# Fitting a helical minibinder to a C40 family peptidase

The binder covers a loop-rich surface on a C40 family peptidase from Sporichthya, where aromatic rings and a proline lie beside a patch of polar and charged side chains.

Target sequence, possibly one domain of the protein: MSLPKRAAGITLAATLTLPVAASTLDLRGSSQAEATTTVAAVERAPAPSPRANRAAARAALSERTIKVASRYKGVPYRFGGTTPRGFDCSGYTRFVFAKLHKKLPRTSQQQFNAAHRVKHPRVGDLLFYHSGSRNGPVYHVVIYAGHSRVWHAPNPGTRVKRGKIYAQHWTAGRF

Starting binder: MLKKLKKMYKKMMKMYRKLIKEFKKQPKPSEKQKKKNFEIIHAMEETMKRMEEEMEKLEKKERKR

Co-folded model of the target and the binder:
């Protein structure tokens, strides 16, 4: 019964068959099952690789970034704003990343210059909107939320919200 | 140099506020017009923030003297 769903988690199915090894008392069976299980567990539990650790850390950071970003939905746009009393675009990203223990520079252009440029954005990356071309000056910065969606402080008269990518020219950067 | 930069910043801020008022007066702007308005507003904001940083640097230099 365990095979189809918990084949990998067979720790459980093995545990189920281990109650069969409750014929433990048949003594040798119990010893045999324990030894077999122990050996299998040892073989199956390799040390995590540096690549796997980095991937797990990135996934956790992406999730936390969006959780923090979404917490400030509805905060009004304010030129020069860097706190929940009001944000501008780069003040919002700076505040969100400060919660992640990352210090960003003040302007969207400076954030672009400081970020590690990436070709394909991941959830939690910054997107930088450029005038004219992807080599043009940066005028806006947003937090990528996946599925062509973003979190940002959009412009005067608006509030922090989840929106769509609308710029013709944009790049992605990672801190 | 600091006094001149502060004067320029004050003029740019006045223009920025005027531009926001003009954009708000537009009835039912198209999506293309909205995007262009946003780009202009943000470009002015980027410029003013760079001016703020330069003013801060100059104020720091004056205190060290």
């Amino acid at each position: 019964m365990s095979l189809p769903k918990r084949a990998a988690g067979i720790t459980l199915a093995a545990t189920l068959t281990l109650p069969v090894a409750a014929s433990t008392l048949d003594l040798r069976g119990s010893s045999q099952a324990e030894a077999t299980t122990t050996v299998a567990a040892v073989e199956r539990a390799p040390a995590p690789s540096p690549r796997a650790n980095r991937a797990a850390a990135r996934a956790a950071l992406s999730e936390r970034t969006i959780k923090v970003a979404s917490r400030y939905k509805g905060v009004p746009y304010r030129f020069g704003g860097t706190t929940p009393r009001g944000f501008d675009c780069s003040g919002y990203t700076r505040f969100v990343f400060a919660k992640l223990h990352k210090k960003l520079p003040r302007t969207s252009q400076q954030q672009f210059n400081a970020a590690h440029r990436v070709k394909h954005p991941r959830v939690g990356d910054l997107l930088f909107y450029h005038s004219g071309s992807r080599n043009g000056p940066v005028y806006h910065v947003v937090i990528y939320a996946g599925h062509s969606r973003v979190w940002h402080a959009p412009n005067p008269g608006t509030r922090v919200k989840r929106g769509k990518i609308y710029a013709q020219h944009w790049t992605a950067g990672r801190f | 140099m600091l006094k001149k930069l502060k004067k320029m910043y004050k003029k740019m801020m006045k223009m920025y506020r005027k531009l926001i008022k003009e954009f708000k007066k537009q009835p039912k702007p198209s999506e293309k017009q909205k995007k262009k308005n946003f780009e202009i507003i943000h470009a002015m904001e980027e410029t003013m923030k760079r001016m703020e940083e330069e003013m801060e640097k100059l104020e720091k230099k004056e205190r060290k003297r």

All structures here are computed, and each binding outcome is judged from those models rather than measured.

The binder's second helix makes most of the contacts, while its first touches the target's Phe79 and Pro156. Residues numbered up to 65 below are the binder's, and higher numbers are the target's. Each round mutates the parent sequence, the best design so far.

## The face of the second helix

Problem 1. What is the verdict on Glu39Arg, Ala43Leu and Glu46Leu?

Solution. Predicted to be strongly detrimental, so the starting design remains the parent. The variant has no reliable docked position. In the parent, Glu39 hydrogen-bonds to the target's Ser131, and Glu46 to Ser108 and the backbone at Ser108 and Gln109. Arginine reverses a charge and leucine cannot hydrogen-bond, so either could be responsible.

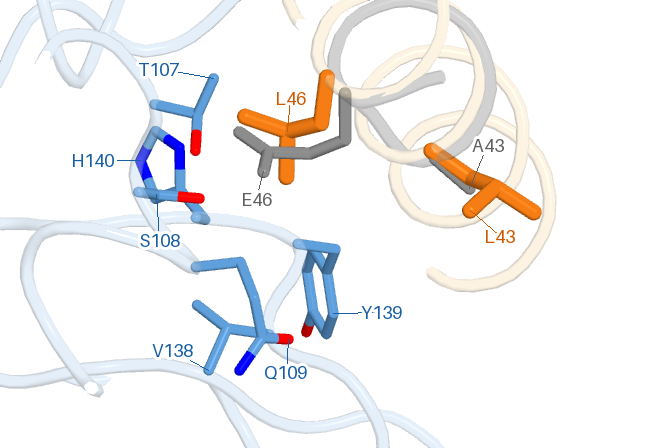
Glu46Leu and Ala43Leu, overlaid on the parent's pose near Ser108, Gln109 and Tyr139, with old side chains gray, new ones orange and target residues blue. In every panel, a dashed line is a polar contact in that particular model; only those that persist from model to model count as bonds in the text.

Problem 2. Are Ile41Phe, Glu45Val and Glu52Trp favourable or unfavourable for binding?

Solution. Very unfavourable in the model, and the parent stays. Phe41 reaches beyond the target's Pro156 to Tyr77 and Asn155, but Trp52 finds no steady partner. Val45 still touches Phe79 while losing glutamate's hydrogen bond to Tyr77, and the binder's Glu53 lets go of Gln110. Extra packing apparently cannot replace these polar links.

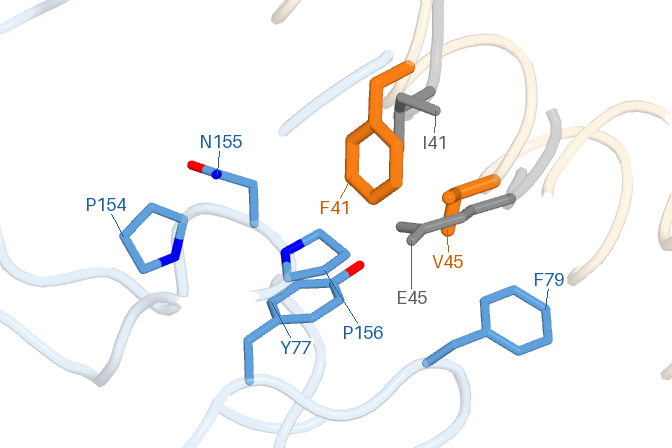
Glu45Val and Ile41Phe beside the target's Tyr77, Phe79 and Pro156.

Problem 3. How do Glu39His, Glu46Tyr and Lys49Asp compare with the parent?

Solution. They probably underperform it badly and are dropped. No convincing pose emerges. Two hydrogen-bonding glutamates give way to rings, and Lys49 loses its salt bridge to the target's Asp88, which an aspartate would tend to repel.

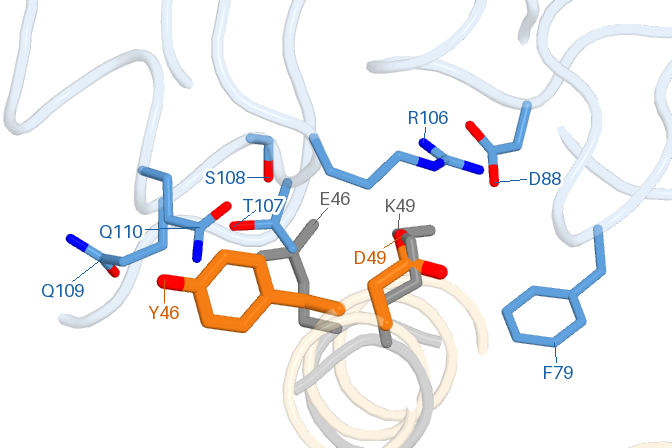
Lys49Asp and Glu46Tyr, overlaid on the parent's pose near the target's Asp88, Arg106 and Ser108.

## Around the target's Tyr77 and Ser108

Problem 4. What is the verdict on Tyr9Trp, His42Asn and Glu45Ile?

Solution. Heavily detrimental by prediction, leaving the parent unchanged and the variant's placement uncertain. Tyr9 only grazes the target's Phe79. His42, however, sits among Tyr77, Tyr139 and His140, hydrogen-bonding to His140 and the Pro154 backbone. Asparagine may be too small for that role, and Ile45 cannot hydrogen-bond to Tyr77.

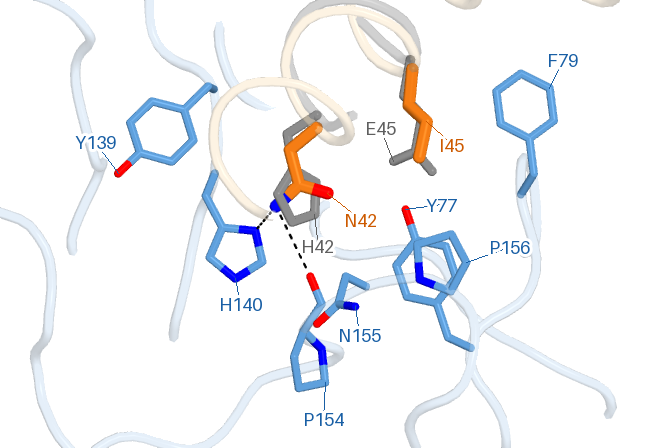
His42Asn and Glu45Ile with the target's Tyr77, Tyr139 and His140.

Problem 5. Are Glu39Ser, Glu45Gln and Glu53His favourable or unfavourable?

Solution. The prediction is sharply unfavourable, so none is kept. The replaced glutamates hydrogen-bond to the target's Ser131, Tyr77 and Gln110, respectively. All the substitutes are polar, yet no dependable pose results, suggesting that reach or charge also matters.

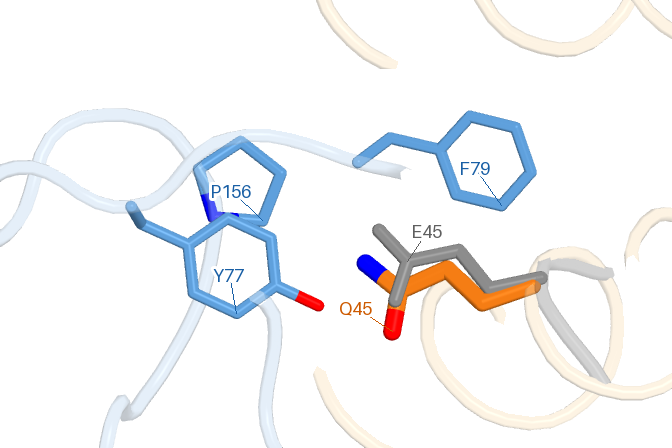
Glu45Gln, overlaid on the parent's pose beside the target's Tyr77 and Phe79.

Problem 6. How do His42Ile, Glu46Leu and Met48Ile affect the binder?

Solution. It probably falls far below the parent, which stays. The model cannot place it confidently. Nonpolar side chains at 42 and 46 cannot bond to the target's His140 or Ser108, a likelier cause than replacing Met48 against Phe79.

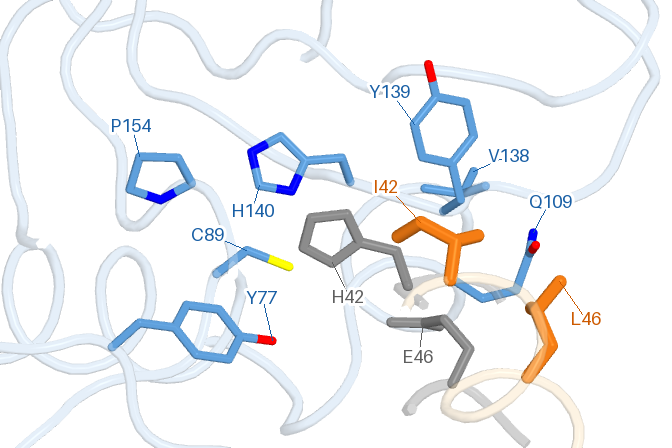
His42Ile and Glu46Leu near the target's Tyr77, Gln109 and His140.

Problem 7. What is the verdict on Phe38Met, Glu45Val and Lys49Arg?

Solution. Predicted to be very detrimental, and discarded. The binder docks differently: residue 38 leaves the target's Asn155, Val45 moves against it, and Arg49 trades the Asp88 salt bridge for a hydrogen bond to Tyr77. Conserving the positive charge does not preserve the arrangement in this combination.

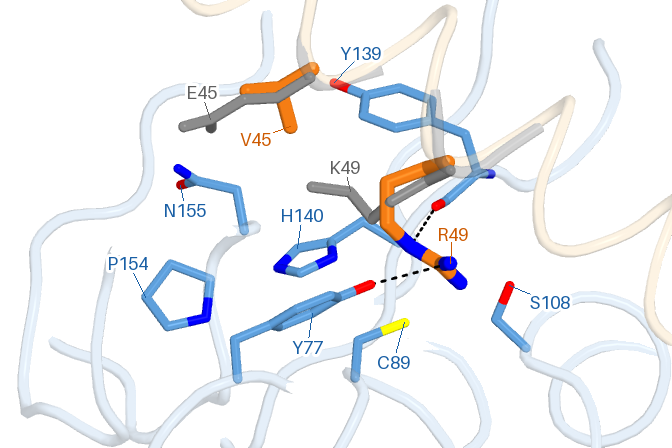
Lys49Arg and Glu45Val near the target's Tyr77, Tyr139 and Asn155, with the parent overlaid on the variant's pose.

Problem 8. Are Tyr16Val, Glu39Ser and Glu46Arg favourable or unfavourable?

Solution. Strongly unfavourable as modelled, so the parent holds. No trustworthy pose is found. Valine removes a ring that rests on the target's Phe79, serine may not reach Ser131, and arginine is a hydrogen-bond donor where the Ser108 and Gln109 backbone probably needs an acceptor.

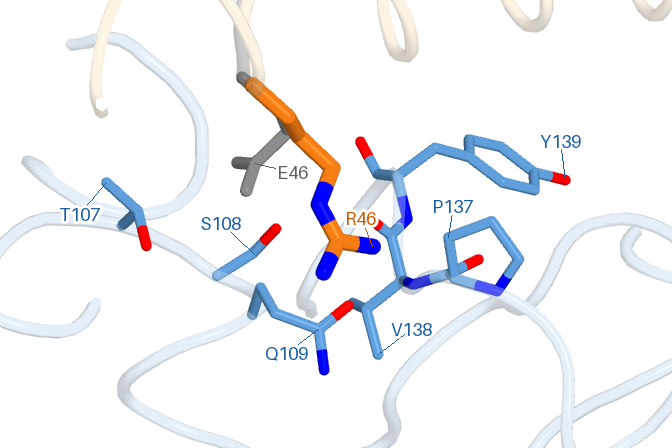
Glu46Arg, overlaid on the parent's pose beside the target's Ser108 and Gln109.

## Near the target's Asn155 and Tyr139

Problem 9. How do Met13Tyr, Phe38His and Ala43Leu compare with the parent?

Solution. They probably outperform it, and this variant becomes the parent sequence. His38 keeps phenylalanine's contact with the target's Asn155 and adds a hydrogen bond. Leu43 lies against Tyr139, which alanine scarcely reaches, and the binder's His42 gains contact with Cys89. Tyr13 has less contact with Phe79 than methionine has. The changes at 38 and 43 are plausible contributors, but neither is isolated.

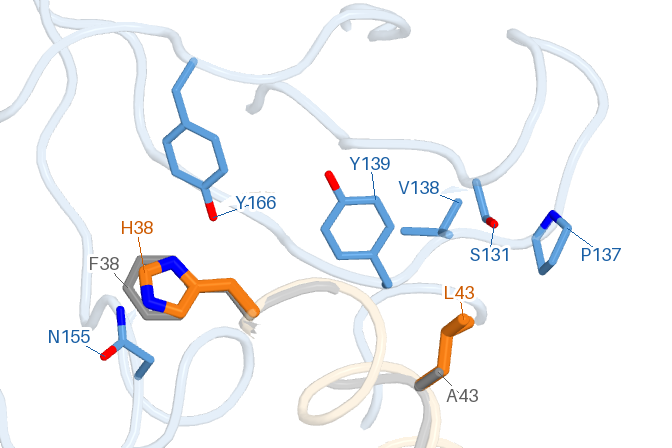
Phe38His and Ala43Leu with the target's Asn155 and Tyr139.

Problem 10. What is the verdict on Glu39Asp, Met48Ala and Glu53Leu?

Solution. A large predicted loss, so the round 9 design stays. The pose shifts, taking residue 39 from the target's Ser131 to Thr107 and Gln110, and residue 53 from Gln110 to Tyr139. Ala48 loses Phe79. Shorter side chains at 39 and 48 may fail to hold the original alignment.

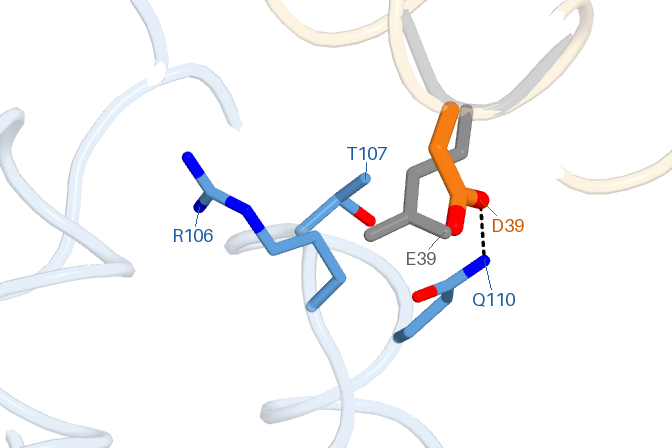
Glu39Asp near the target's Thr107 and Gln110, with the parent overlaid on the variant's pose.

Problem 11. Are His38Ile, His42Gly and Glu53Gln favourable or unfavourable?

Solution. Highly unfavourable by prediction, and not adopted. The binder repositions, with Gln53 against the target's Tyr139 and neither Ile38 nor Gly42 making steady contact. Both histidines' hydrogen bonds disappear, and glycine probably leaves a hole while weakening the helix.

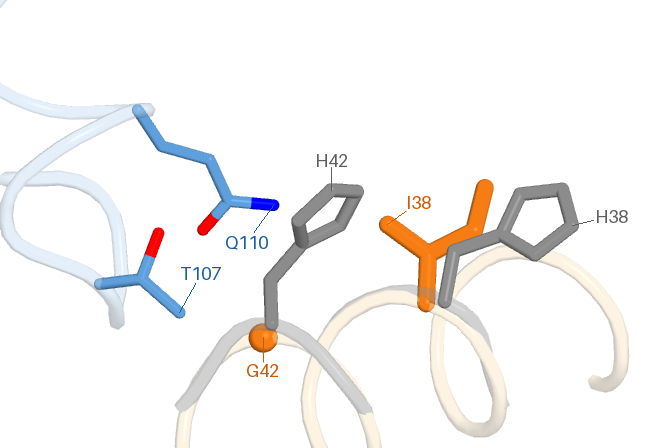
His42Gly and His38Ile with the target's Thr107 and Gln110, the parent overlaid on the variant's pose.

## The polar patch around the target's Thr107

Problem 12. How do Glu46Gln, Lys49Met and Glu53Gln affect the binder?

Solution. It probably matches the parent, which is retained. Gln46 keeps a hydrogen bond to the target's Ser108 but loses the backbone bonds, and Gln53 still bonds to Gln110. Met49 maintains packing on Phe79 and Thr107 while giving up lysine's links to Asp88 and Ser90. Removing a positive charge near Arg106 may offset that loss.

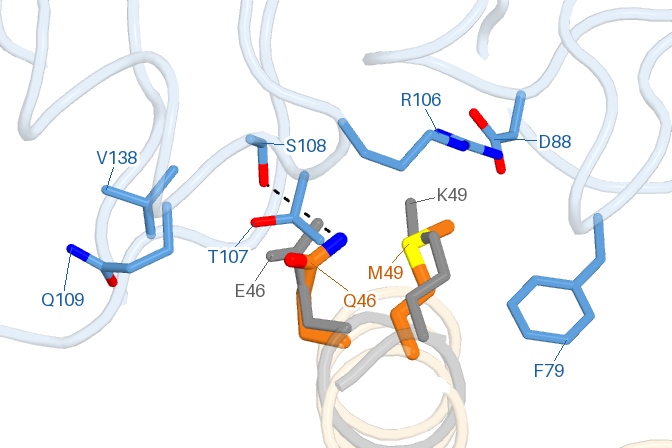
Lys49Met and Glu46Gln among the target's Phe79, Asp88, Arg106 and Ser108.

Problem 13. What is the verdict on Ile20Val, Glu39Thr and Lys49Gln?

Solution. Severely detrimental in the prediction, so the parent stands. Val20 still meets the target's Pro156, but Thr39 loses the Ser131 hydrogen bond. Gln49 retains only Thr107. Since methionine is tolerated without the salt bridge, the missing contacts with Ser131 and Phe79 are likelier explanations.

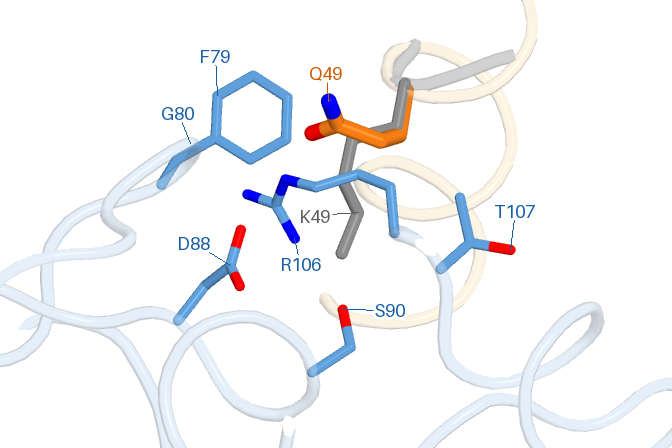
Lys49Gln beside the target's Phe79, Asp88 and Thr107.

Problem 14. Are Ile41Leu, Glu53Gln and Glu62Leu favourable or unfavourable?

Solution. Predicted favourable, and all three enter the parent sequence. Leu41 keeps the contact with the target's Pro156, Gln53 keeps the hydrogen bond to Gln110, and residue 62 remains off the interface. The binder's Tyr13 now settles against Phe79. Such similar contacts do not clearly explain the gain.

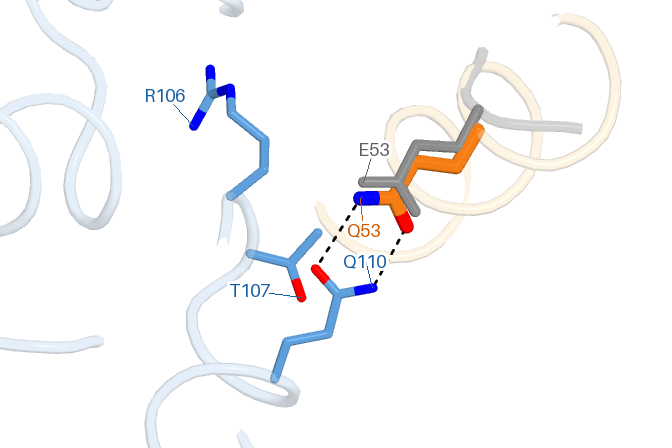
Glu53Gln beside the target's Thr107 and Gln110.

Problem 15. How do His38Gln, Glu45Met and Glu46Leu compare with the parent?

Solution. They probably do much worse, so the round 14 design stays. Docking becomes unreliable. Glutamine might still bond to the target's Asn155, but methionine and leucine cannot be expected to replace the glutamates' hydrogen bonds to Tyr77 and Ser108.

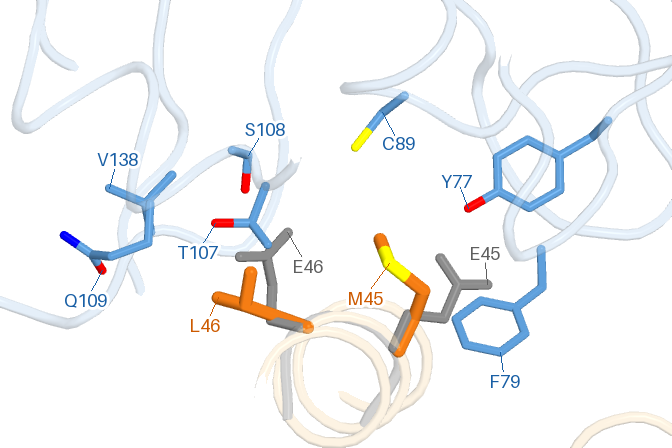
Glu45Met and Glu46Leu, overlaid on the parent's pose near the target's Tyr77, Phe79 and Ser108.

## The target's Pro156, Phe79 and Tyr139

Problem 16. What is the verdict on Ile20Tyr, Leu41Met and Met48Leu?

Solution. Predicted neutral, so the parent is kept. Tyr20 maintains contact with the target's Pro156, Met41 only brushes it, and Leu48 takes over against Phe79. These nonpolar contacts seem to allow some variation in shape.

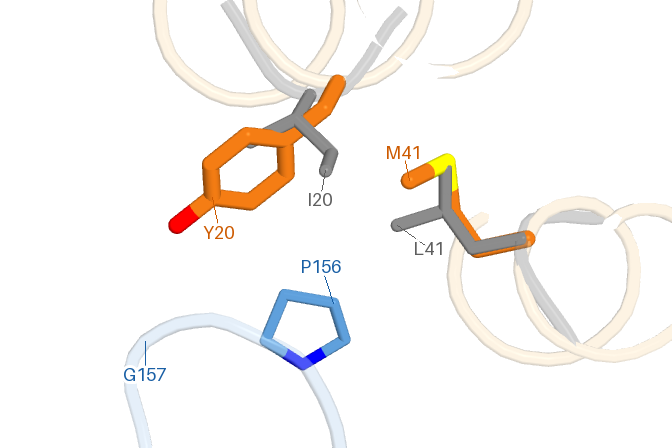
Ile20Tyr and Leu41Met beside the target's Pro156 and Gly157.

Problem 17. Are Leu41Asn, Leu43Phe and Glu46Met favourable or unfavourable?

Solution. Markedly unfavourable in the model, and none is carried forward. No credible pose emerges. Asparagine puts a polar group by the target's Pro156, phenylalanine may crowd Ser131 and Tyr139, and methionine removes the hydrogen bonding to Ser108.

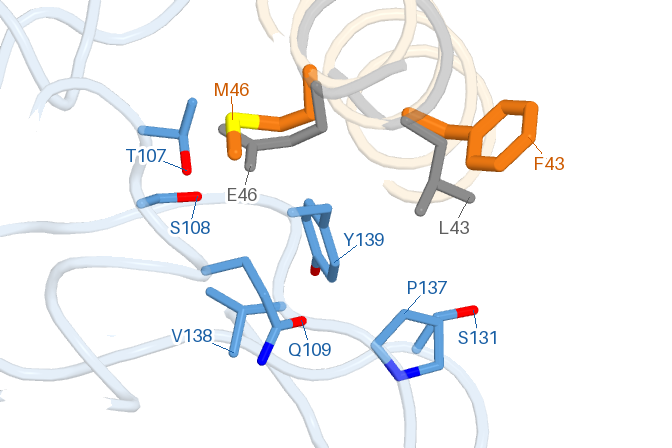
Glu46Met and Leu43Phe, overlaid on the parent's pose near the target's Ser108, Ser131 and Tyr139.

Problem 18. How do Glu39Leu, Met48Phe and Gln53Ser affect the binder?

Solution. It probably trails the parent by a wide margin and is set aside. Leu39 touches the target's Tyr139 but loses Ser131, and Ser53 hardly reaches Gln110. Phe48 meets Phe79 while the binder's Tyr16 loses it, perhaps through crowding.

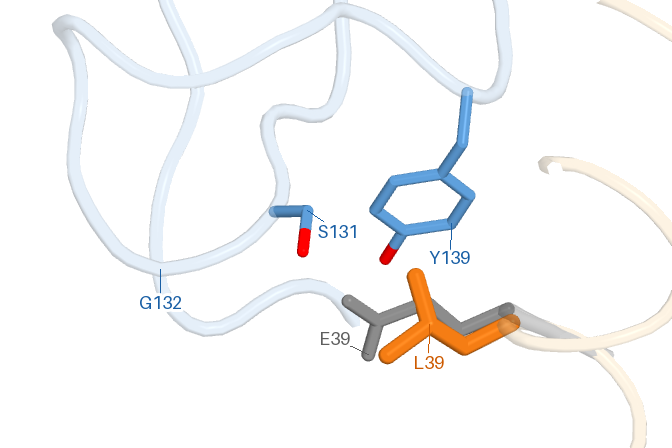
Glu39Leu beside the target's Ser131 and Tyr139.

## What this target wants from a binder

The best design comes from round 14 and carries Met13Tyr, Phe38His, Ile41Leu, Ala43Leu, Glu53Gln and Glu62Leu. Its interface is modelled with confidence, and it is predicted to bind better than the starting design.

Final binder: MLKKLKKMYKKMYKMYRKLIKEFKKQPKPSEKQKKKNHEILHLMEETMKRMEQEMEKLEKKLRKR

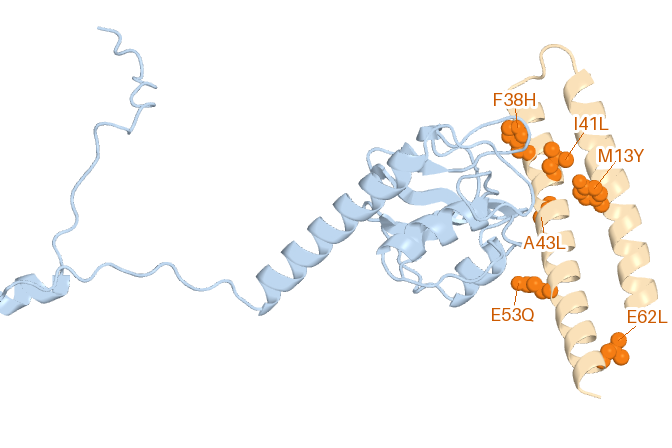
The final complex, with the target pale blue, the binder pale orange and side chains that differ from the start as orange spheres.

The predictions favor a polar core on the binder's second helix: Glu39 for the target's Ser131, His42 for His140 and the Pro154 backbone, and Glu45 for Tyr77. Every variant changing one of these fares much worse, although always with other mutations present. Position 46 appears to need glutamate or glutamine for Ser108, as does position 53 for Gln110. Position 49 suits a long side chain, lysine or methionine, lying across Phe79 and Thr107.

Around that core, the models favor histidine at 38 for Asn155, leucine at 43 for Tyr139, and nonpolar or aromatic side chains covering Pro156 (positions 20 and 41) and Phe79 (positions 13, 16 and 48). They argue against shortening the core side chains, reversing their charges, or trading their hydrogen bonds for hydrophobic bulk.